Target, an HPt domain-containing protein from Clostridium: MNITEKDLVVEVKEKYRDLVPIFLNARLSDVEKLEVAVEFSDFETVGLIGHSIHGAGGSYGFQFASKLGEELEAAAARENSTEIIAIINSLREYLASVKVTYID

Starting antibody Fv, each chain numbered sequentially (H: heavy, L: light; target residues take no prefix): VH: EVQLVESGGGLVQPGGSLRLSCAASGYTFSDYAMNWVRQAPGKGLEWVGWIYTGGGKPTYAADFKRRFTFSLDTSKSTAYLQMNSLRAEDTAVYYCAKKNQDYYSYSIGFAVWGQGTLVTVSS VL: DIQLTQSPSSLSASVGDRVTITCSASQDISRWLNWYQQKPGKAPKVLIYFANRLQSGVPSRFSGSGSGTDFTLTISSLQPEDFATYYCQQAYLARRTFGQGTKVEIK

Predicted complex (target, then binder):
Amino acid sequence: MNITEKDLVVEVKEKYRDLVPIFLNARLSDVEKLEVAVEFSDFETVGLIGHSIHGAGGSYGFQFASKLGEELEAAAARENSTEIIAIINSLREYLASVKVTYID
Amino acid sequence: EVQLVESGGGLVQPGGSLRLSCAASGYTFSDYAMNWVRQAPGKGLEWVGWIYTGGGKPTYAADFKRRFTFSLDTSKSTAYLQMNSLRAEDTAVYYCAKKNQDYYSYSIGFAVWGQGTLVTVSS
Amino acid sequence: DIQLTQSPSSLSASVGDRVTITCSASQDISRWLNWYQQKPGKAPKVLIYFANRLQSGVPSRFSGSGSGTDFTLTISSLQPEDFATYYCQQAYLARRTFGQGTKVEIK
């Protein structure tokens, strides 16, 4: 799960500026839910959150977040906790590093 | 302002029980985990565990799983640490702590701590 | 669990000295390591997160480095207010662990 410089820049229309913190803060909450879920081997919950991140990431133009959501779903289906932990940590790094550029 | 305030510490005999409170303010309580960290006098920091306040699911460090229970009162924005079968080695200052969760101030470390509450277990 | 071992356990230094504290992890934790400062009678304060990122409001004389298993906290020019105990913490796993601490005493 290697994050590239291109992955870290997201362009969002100015009129949606107020939605971006809501979206990003929801992903910070998802990280905490995922950390609990993997601790309890709750792969169903990991998959559901992964699906939600995949959809929301795609809808808001956060393509790398959407990709991580898809990978969480796949890793949950494999019941692979080591892989899930790596993906969670990629999401945490992404959220700490992503930069949003607003366009008209 | 985000604040965490611990309370409920005091003197208790071995084998006794005590419930600590962590009252939170200045943020949406259900969005973030609450961590408990303790420090015995003259000793280092020890992570006790955390509870996700949105779902109430706790994770404990192995040594505490049987004697300590986390719980919540979301209407009061308060997390609780129930300690049972207390031993002398449980004597410590108990802190609650959390990460910042705002996108512009995000940190993976515990950026917000309470002042701590002292628990003394002595006969 | 991931064990963290700090070195040294304590040190004495003079104002203006360069101070280096190390933290070794029992497994690869990438850059998921934080540093905290704690003064007597106070709650800990995060200084560095993600191995080398400075927390807002922390003086630039503090810096962190490392990845994998070996990490370093450096104070480039020790000040009187830097008398404290310093802890590393791994954040790779949800089950956080702390190093045992390094006490810095100013002569």

Every structure and effect described here comes from prediction, and no binding was measured.

## Mutant 1

If the starting design is edited by H:Lys57Arg and L:Phe50His, it is predicted to bind the target about as strongly. In CDR-H2, H:Arg57 keeps the lysine's contact with Val36, reaches Phe40 and forms a salt bridge with Asp42. In CDR-L2, H-bonding by L:His50 replaces the phenylalanine's packing against Glu93. The new polar contacts bring no net gain, perhaps because they compete with water, and the starting design remains the running best.

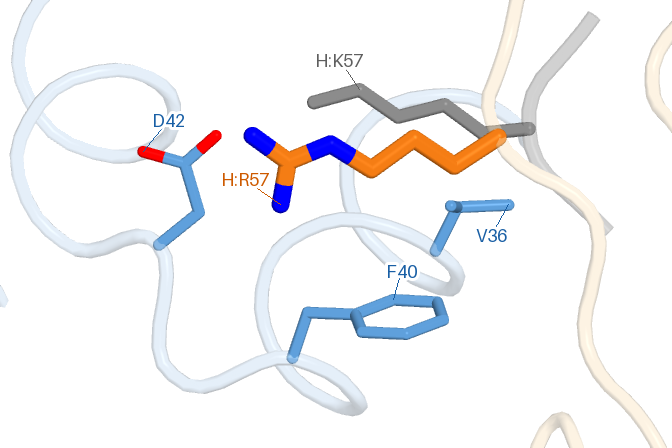
H:Lys57Arg with Val36, Phe40 and Asp42, the old side chain in gray, the new one in orange and the target's residues in blue. Here and below, any dashes link polar atoms that lie close in one sampled model; only those that persist from model to model count as bonds in the text.

## Mutant 2

Following H:Pro58Ile and H:Tyr103Asp, predicted binding is greatly reduced. H:Pro58 only grazes Phe40, but H:Tyr103 in CDR-H3 lies against Leu24 and makes a backbone hydrogen bond with Asn25. The mutant cannot be placed reliably on the target, so its contacts are unknown. A small, charged aspartate would be a poor partner for leucine, though losing the proline could also unsettle CDR-H2. Both mutations are dropped.

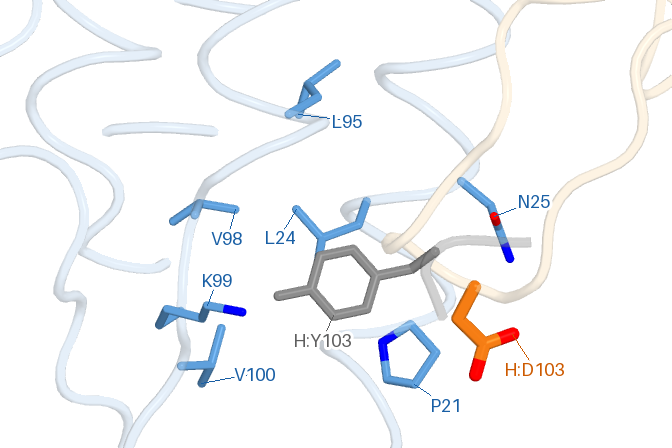
H:Tyr103Asp with Pro21, Leu24, Asn25 and Val98.

## Mutant 3

With H:Tyr103His and L:Arg95Phe in place, predicted binding falls steeply. Again the model finds no dependable binding position. Histidine offers Leu24 a smaller, more polar ring, and phenylalanine cannot make the salt bridge that L:Arg95 in CDR-L3 forms with Glu39. Either loss could be responsible, and neither mutation is kept.

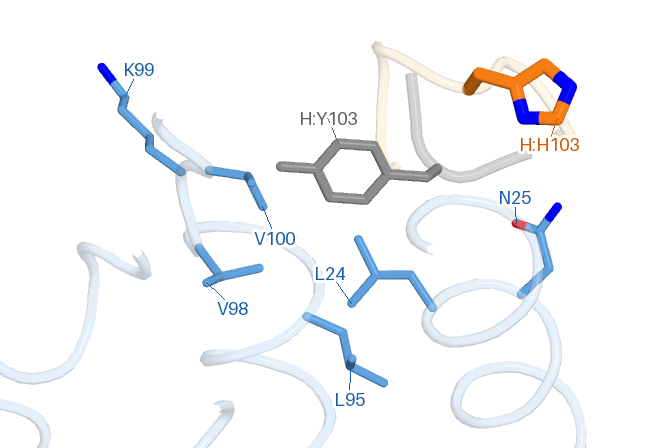
H:Tyr103His with Leu24, Asn25 and Val98, the mutant laid onto the earlier design's pose.

## Mutant 4

In the event of L:Arg31Ala, predicted affinity stays about where it is. Neither residue at this CDR-L1 position holds a lasting contact with the target, which fits the indifference. L:Ala94 loses its contact with Glu35 at no evident cost. The running best is unchanged.

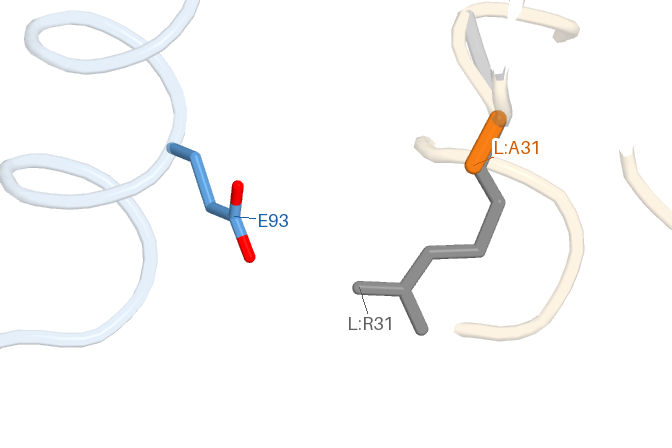
L:Arg31Ala with Glu93.

## Mutant 5

If the binder is edited by H:Ala33Gly and L:Arg53Trp, it is expected to bind more strongly. The hydrogen bond from H:33 in CDR-H1 to Glu32 survives, since it uses the backbone, and H:Gln101 now bonds to Glu32 as well. In CDR-L2, L:Trp53 gives up the arginine's hydrogen bond to Ser97 and rests on Ala96. Covering that small nonpolar side chain may help, as may the added bond to Glu32, but the two mutations cannot be separated. Both enter the running best.

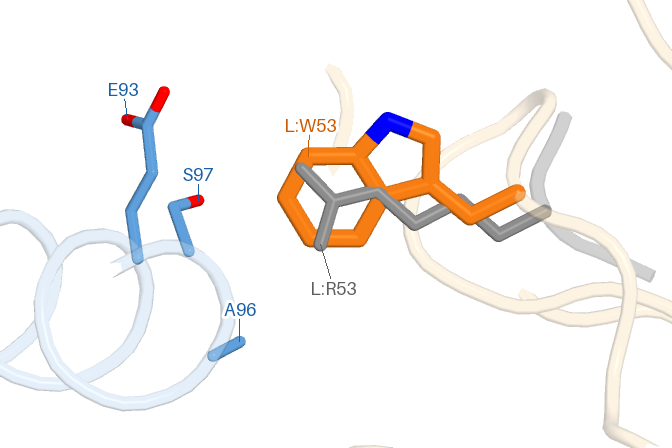
L:Arg53Trp with Glu93, Ala96 and Ser97.

## Mutant 6

Following L:Trp32Ser, modelled binding is enhanced. The CDR-L1 tryptophan lies across Asn89, Arg92 and Glu93, whereas the serine simply hydrogen-bonds to Asn89. Its neighbours gain contacts: L:Arg31 forms a salt bridge with Glu93, L:Phe50 reaches Arg92 and L:Trp53 meets Ser97, although H:Lys57 leaves Val36. The bulky indole probably kept the light chain from settling against this polar stretch of helix. The mutation is carried forward.

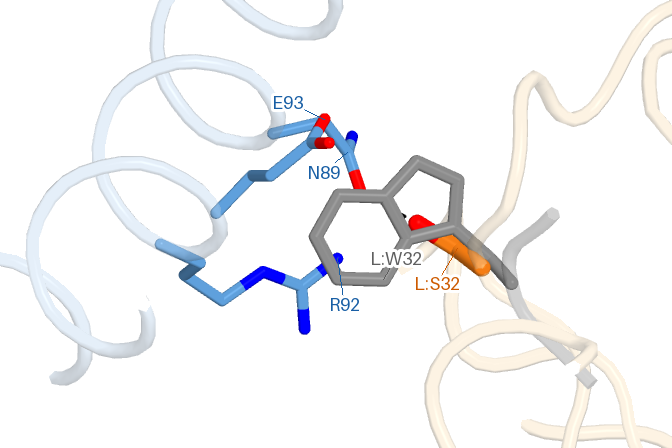
L:Trp32Ser with Asn89, Arg92 and Glu93.

## Mutant 7

With H:Gln101Gly and H:Tyr106Thr in place, computed binding falls. Both positions are in CDR-H3. H:Gln101 hydrogen-bonds to Glu32 and sits against it, while glycine only brushes Asn25 and Leu28. H:Tyr106 spans Leu28, Arg92 and Ala96, and threonine holds none of them. The shorter residues appear to leave both patches uncovered, so the running best stays as it is.

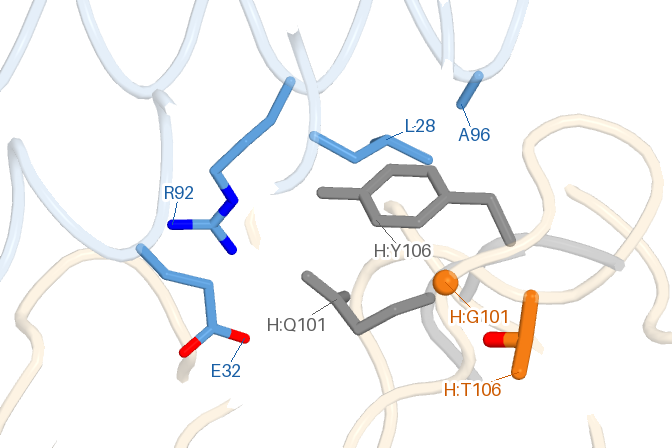
H:Tyr106Thr and H:Gln101Gly with Leu28, Glu32, Arg92 and Ala96.

## Mutant 8

In the event of L:Leu93Phe, affinity is predicted to stay put. Leucine and phenylalanine at this CDR-L3 position both rest against Ile85, and the ring finds no further partner. Either hydrophobic side chain seems sufficient, and the leucine is retained.

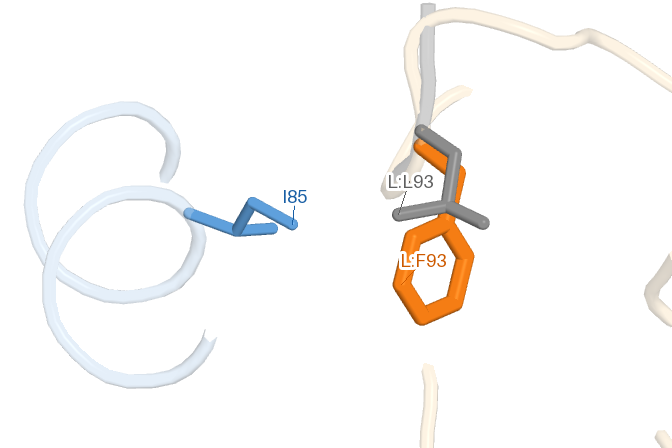
L:Leu93Phe with Ile85.

## Mutant 9

If the running best is edited by H:Tyr103Thr and H:Tyr104Ile, it is predicted to bind far less strongly. H:Thr103 only skims Leu24, Asn25 and Leu28, losing the tyrosine's packing and backbone hydrogen bond. H:Ile104 does not maintain the contact with Pro21. H:Gln101 also lets go of Glu32, while H:Lys57 regains Val36. The shorter, branched side chains probably cannot cover this nonpolar patch as the rings do, and both are discarded. Every replacement of H:Tyr103 so far accompanies a large predicted loss, though always beside another mutation.

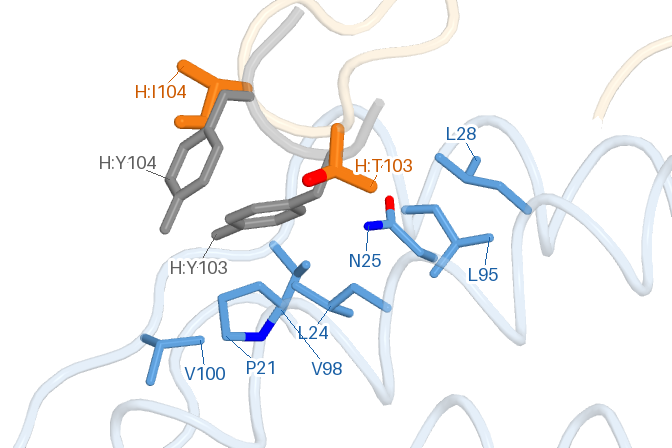
H:Tyr103Thr and H:Tyr104Ile with Pro21, Leu24, Asn25 and Leu28.

## Mutant 10

Following L:Phe50Arg, predicted binding is sharply reduced. The phenylalanine touches Arg92, Glu93 and Ala96; the arginine keeps only Glu93, without forming a salt bridge. H:Lys57 returns to Val36, but L:Arg96 loses its salt bridge with Glu35. A flexible positive side chain may be unwelcome beside Arg92, where a ring can lie flat. That reading also fits the tolerated histidine of mutant 1. L:Phe50 stays.

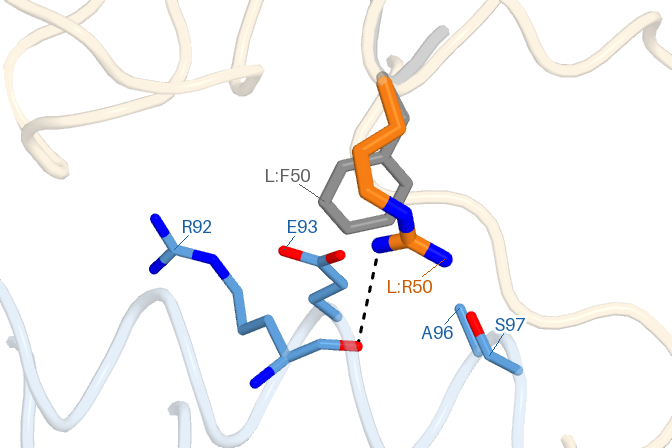
L:Phe50Arg with Arg92, Glu93, Ala96 and Ser97.

## Mutant 11

With H:Tyr106Trp and H:Ile108Met in place, modelled binding drops a long way. H:Trp106 keeps Leu28 and Ala96 but trades Arg92 for Leu95, and H:Met108 touches Arg92 as the isoleucine does. H:Lys99 gains packing with Glu32 and H:Gln101 with Leu28, while L:Phe50 comes off Arg92 and L:Trp53 off Ala96. The larger ring may crowd CDR-L2, but these exchanges do not clearly explain so large a loss. Neither mutation is adopted.

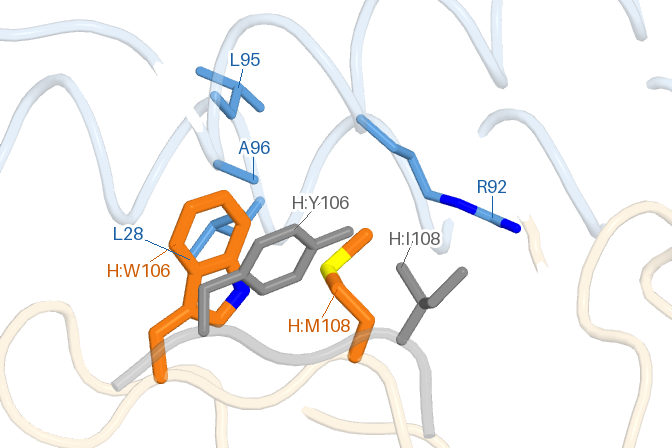
H:Tyr106Trp and H:Ile108Met with Leu28, Arg92, Leu95 and Ala96.

## Mutant 12

In the event of H:Gly33Leu and L:Trp53Lys, predicted affinity increases. H:Gly33 by now has only slight contact with Glu32. Leucine restores the backbone hydrogen bond and lays its side chain against Glu32 and Glu35. L:Lys53 keeps the contact with Ala96 and hydrogen-bonds to Ser97. Around them, H:Trp50 gains Glu39, H:Tyr52 leaves Glu32 and Lys33, and H:Gln101 loses its bond to Glu32.

Leucine plausibly fills space along the glutamates' nonpolar stems, while lysine offers both a carbon chain for Ala96 and a donor for Ser97. Their shares of the gain are unknown, and both join the running best.

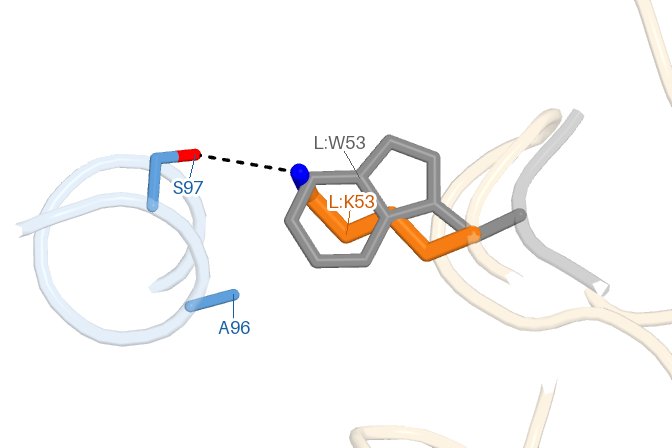
L:Trp53Lys with Ala96 and Ser97.

## Mutant 13

If the binder is edited by H:Tyr52Thr and H:Thr59Met, it is expected to bind just as strongly. H:Thr52 preserves the tyrosine's contact with Val36, and H:Met59 meets Phe40 instead of Glu39. Glu39 in turn leaves H:Trp50 and touches L:Ala94. These CDR-H2 changes look like an even exchange, and the running best stands.

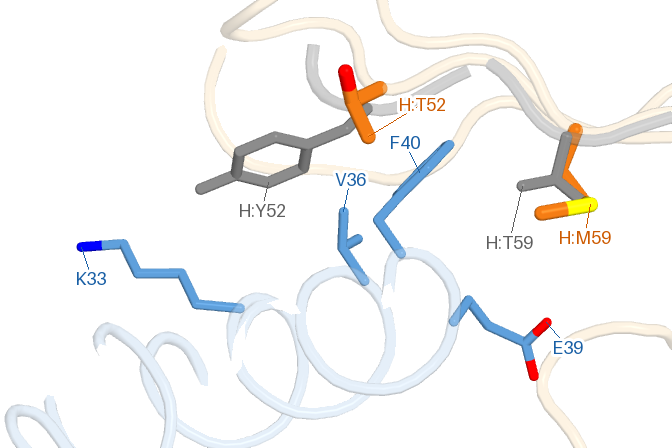
H:Thr59Met and H:Tyr52Thr with Lys33, Val36, Glu39 and Phe40.

## Mutant 14

Following H:Thr59Arg and H:Asp102Tyr, computed binding is essentially unaltered. H:Arg59 adds a salt bridge and a hydrogen bond with Glu39, the latter to its backbone, and reaches Phe40. H:Tyr102 in CDR-H3, like the aspartate, merely grazes Asn25 and Leu28. Next to it, H:Tyr103 loses a hydrogen bond to the Val98 backbone and H:Tyr104 loses Pro21. The gains and losses may cancel, and the pair is not kept.

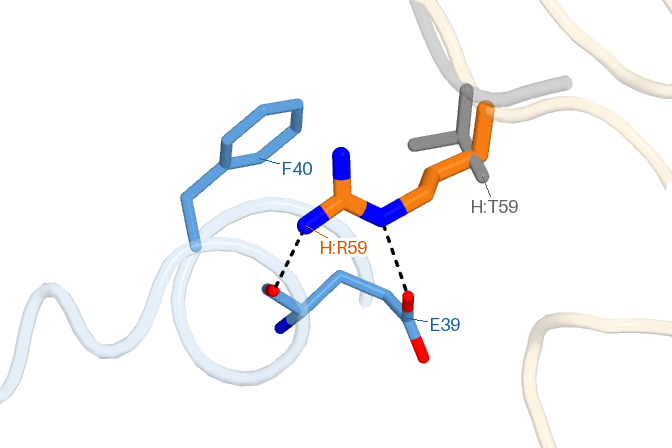
H:Thr59Arg with Glu39 and Phe40.

## Mutant 15

With H:Leu33Tyr and H:Ser107Leu in place, predicted binding falls heavily. H:Tyr33 touches Glu32 and Val36 but lacks the leucine's backbone hydrogen bond and its contact with Glu35. H:Leu107 in CDR-H3 only brushes Leu28, where the serine has no lasting partner. The binder shifts on the target: H:Trp50 and H:Thr59 leave Glu39 and H:Tyr52 moves from Val36 to Lys33, while H:Tyr103 gains Pro21 and L:Ser32 bonds to Arg92. Tyrosine may be too large for a site that accepts glycine, alanine and leucine, though H:Leu107 could contribute. Both are dropped.

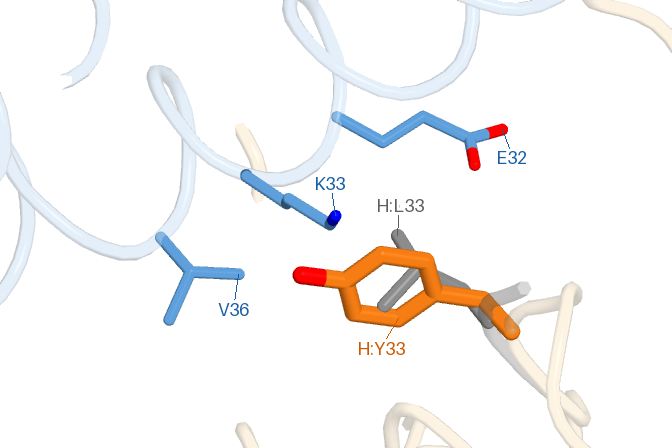
H:Leu33Tyr with Glu32, Lys33 and Val36, the old binder laid onto the new pose.

## Mutant 16

In the event of H:Ser107Thr and L:Lys53Arg, affinity is predicted to hold level. H:Thr107, like serine, stays clear of steady contact. L:Arg53 repeats the lysine's interactions with Ala96 and Ser97 and adds a hydrogen bond to the Ala96 backbone. The two basic residues seem interchangeable here, and the running best is retained.

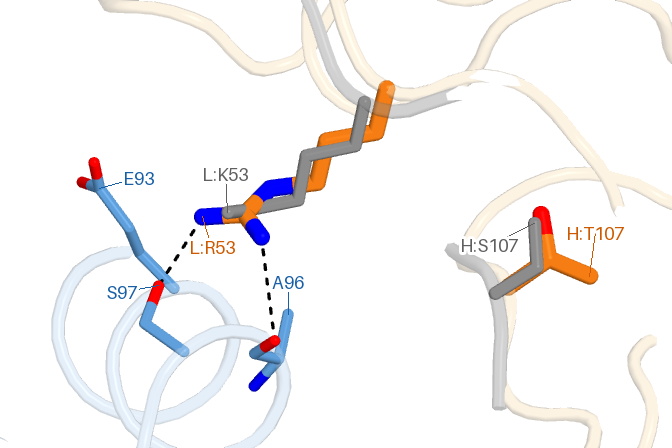
L:Lys53Arg and H:Ser107Thr with Glu93, Ala96 and Ser97.

## What the predictions favor

The overall best is mutant 12, which differs from the start by H:Ala33Leu, L:Trp32Ser and L:Arg53Lys. It is predicted to bind far more strongly than the start, with a confidently modelled interface.

Its sequence: VH: EVQLVESGGGLVQPGGSLRLSCAASGYTFSDYLMNWVRQAPGKGLEWVGWIYTGGGKPTYAADFKRRFTFSLDTSKSTAYLQMNSLRAEDTAVYYCAKKNQDYYSYSIGFAVWGQGTLVTVSS VL: DIQLTQSPSSLSASVGDRVTITCSASQDISRSLNWYQQKPGKAPKVLIYFANKLQSGVPSRFSGSGSGTDFTLTISSLQPEDFATYYCQQAYLARRTFGQGTKVEIK

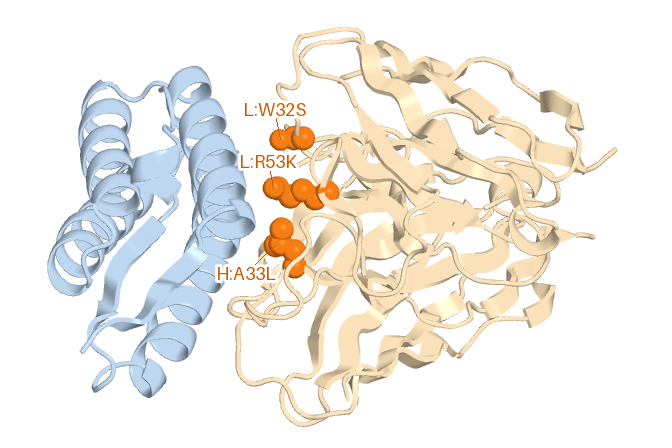
The whole final complex, with the target in pale blue, the binder in pale orange and the side chains that differ from the start as orange spheres.

The predictions favor aromatic cover for the target's nonpolar patch: H:Tyr103 on Leu24 and Val98, H:Tyr104 on Pro21 and H:Tyr106 on Leu28 and Ala96. Every mutant that replaces one of these tyrosines fares worse, although none tests such a change alone.

Glu32 and Glu35 are served by leucine at H:33, with its backbone hydrogen bond and moderate bulk, by H:Gln101, and by salt bridges from H:Lys99 and L:Arg96. On the helix bearing Asn89, Arg92 and Glu93, the clearest preferences are a small polar serine at L:32 and a phenylalanine ring at L:50. Lysine or arginine suits L:53 beside Ala96 and Ser97, and leucine or phenylalanine suits L:93 against Ile85. The CDR-H2 contacts with Val36, Glu39 and Phe40 tolerate variety, but extra salt bridges there bring no net predicted gain in the pairs tried.

The predictions argue against tryptophan at L:32 and arginine at L:50, and, less certainly, against tyrosine at H:33 and either shrinking or enlarging H:Tyr106.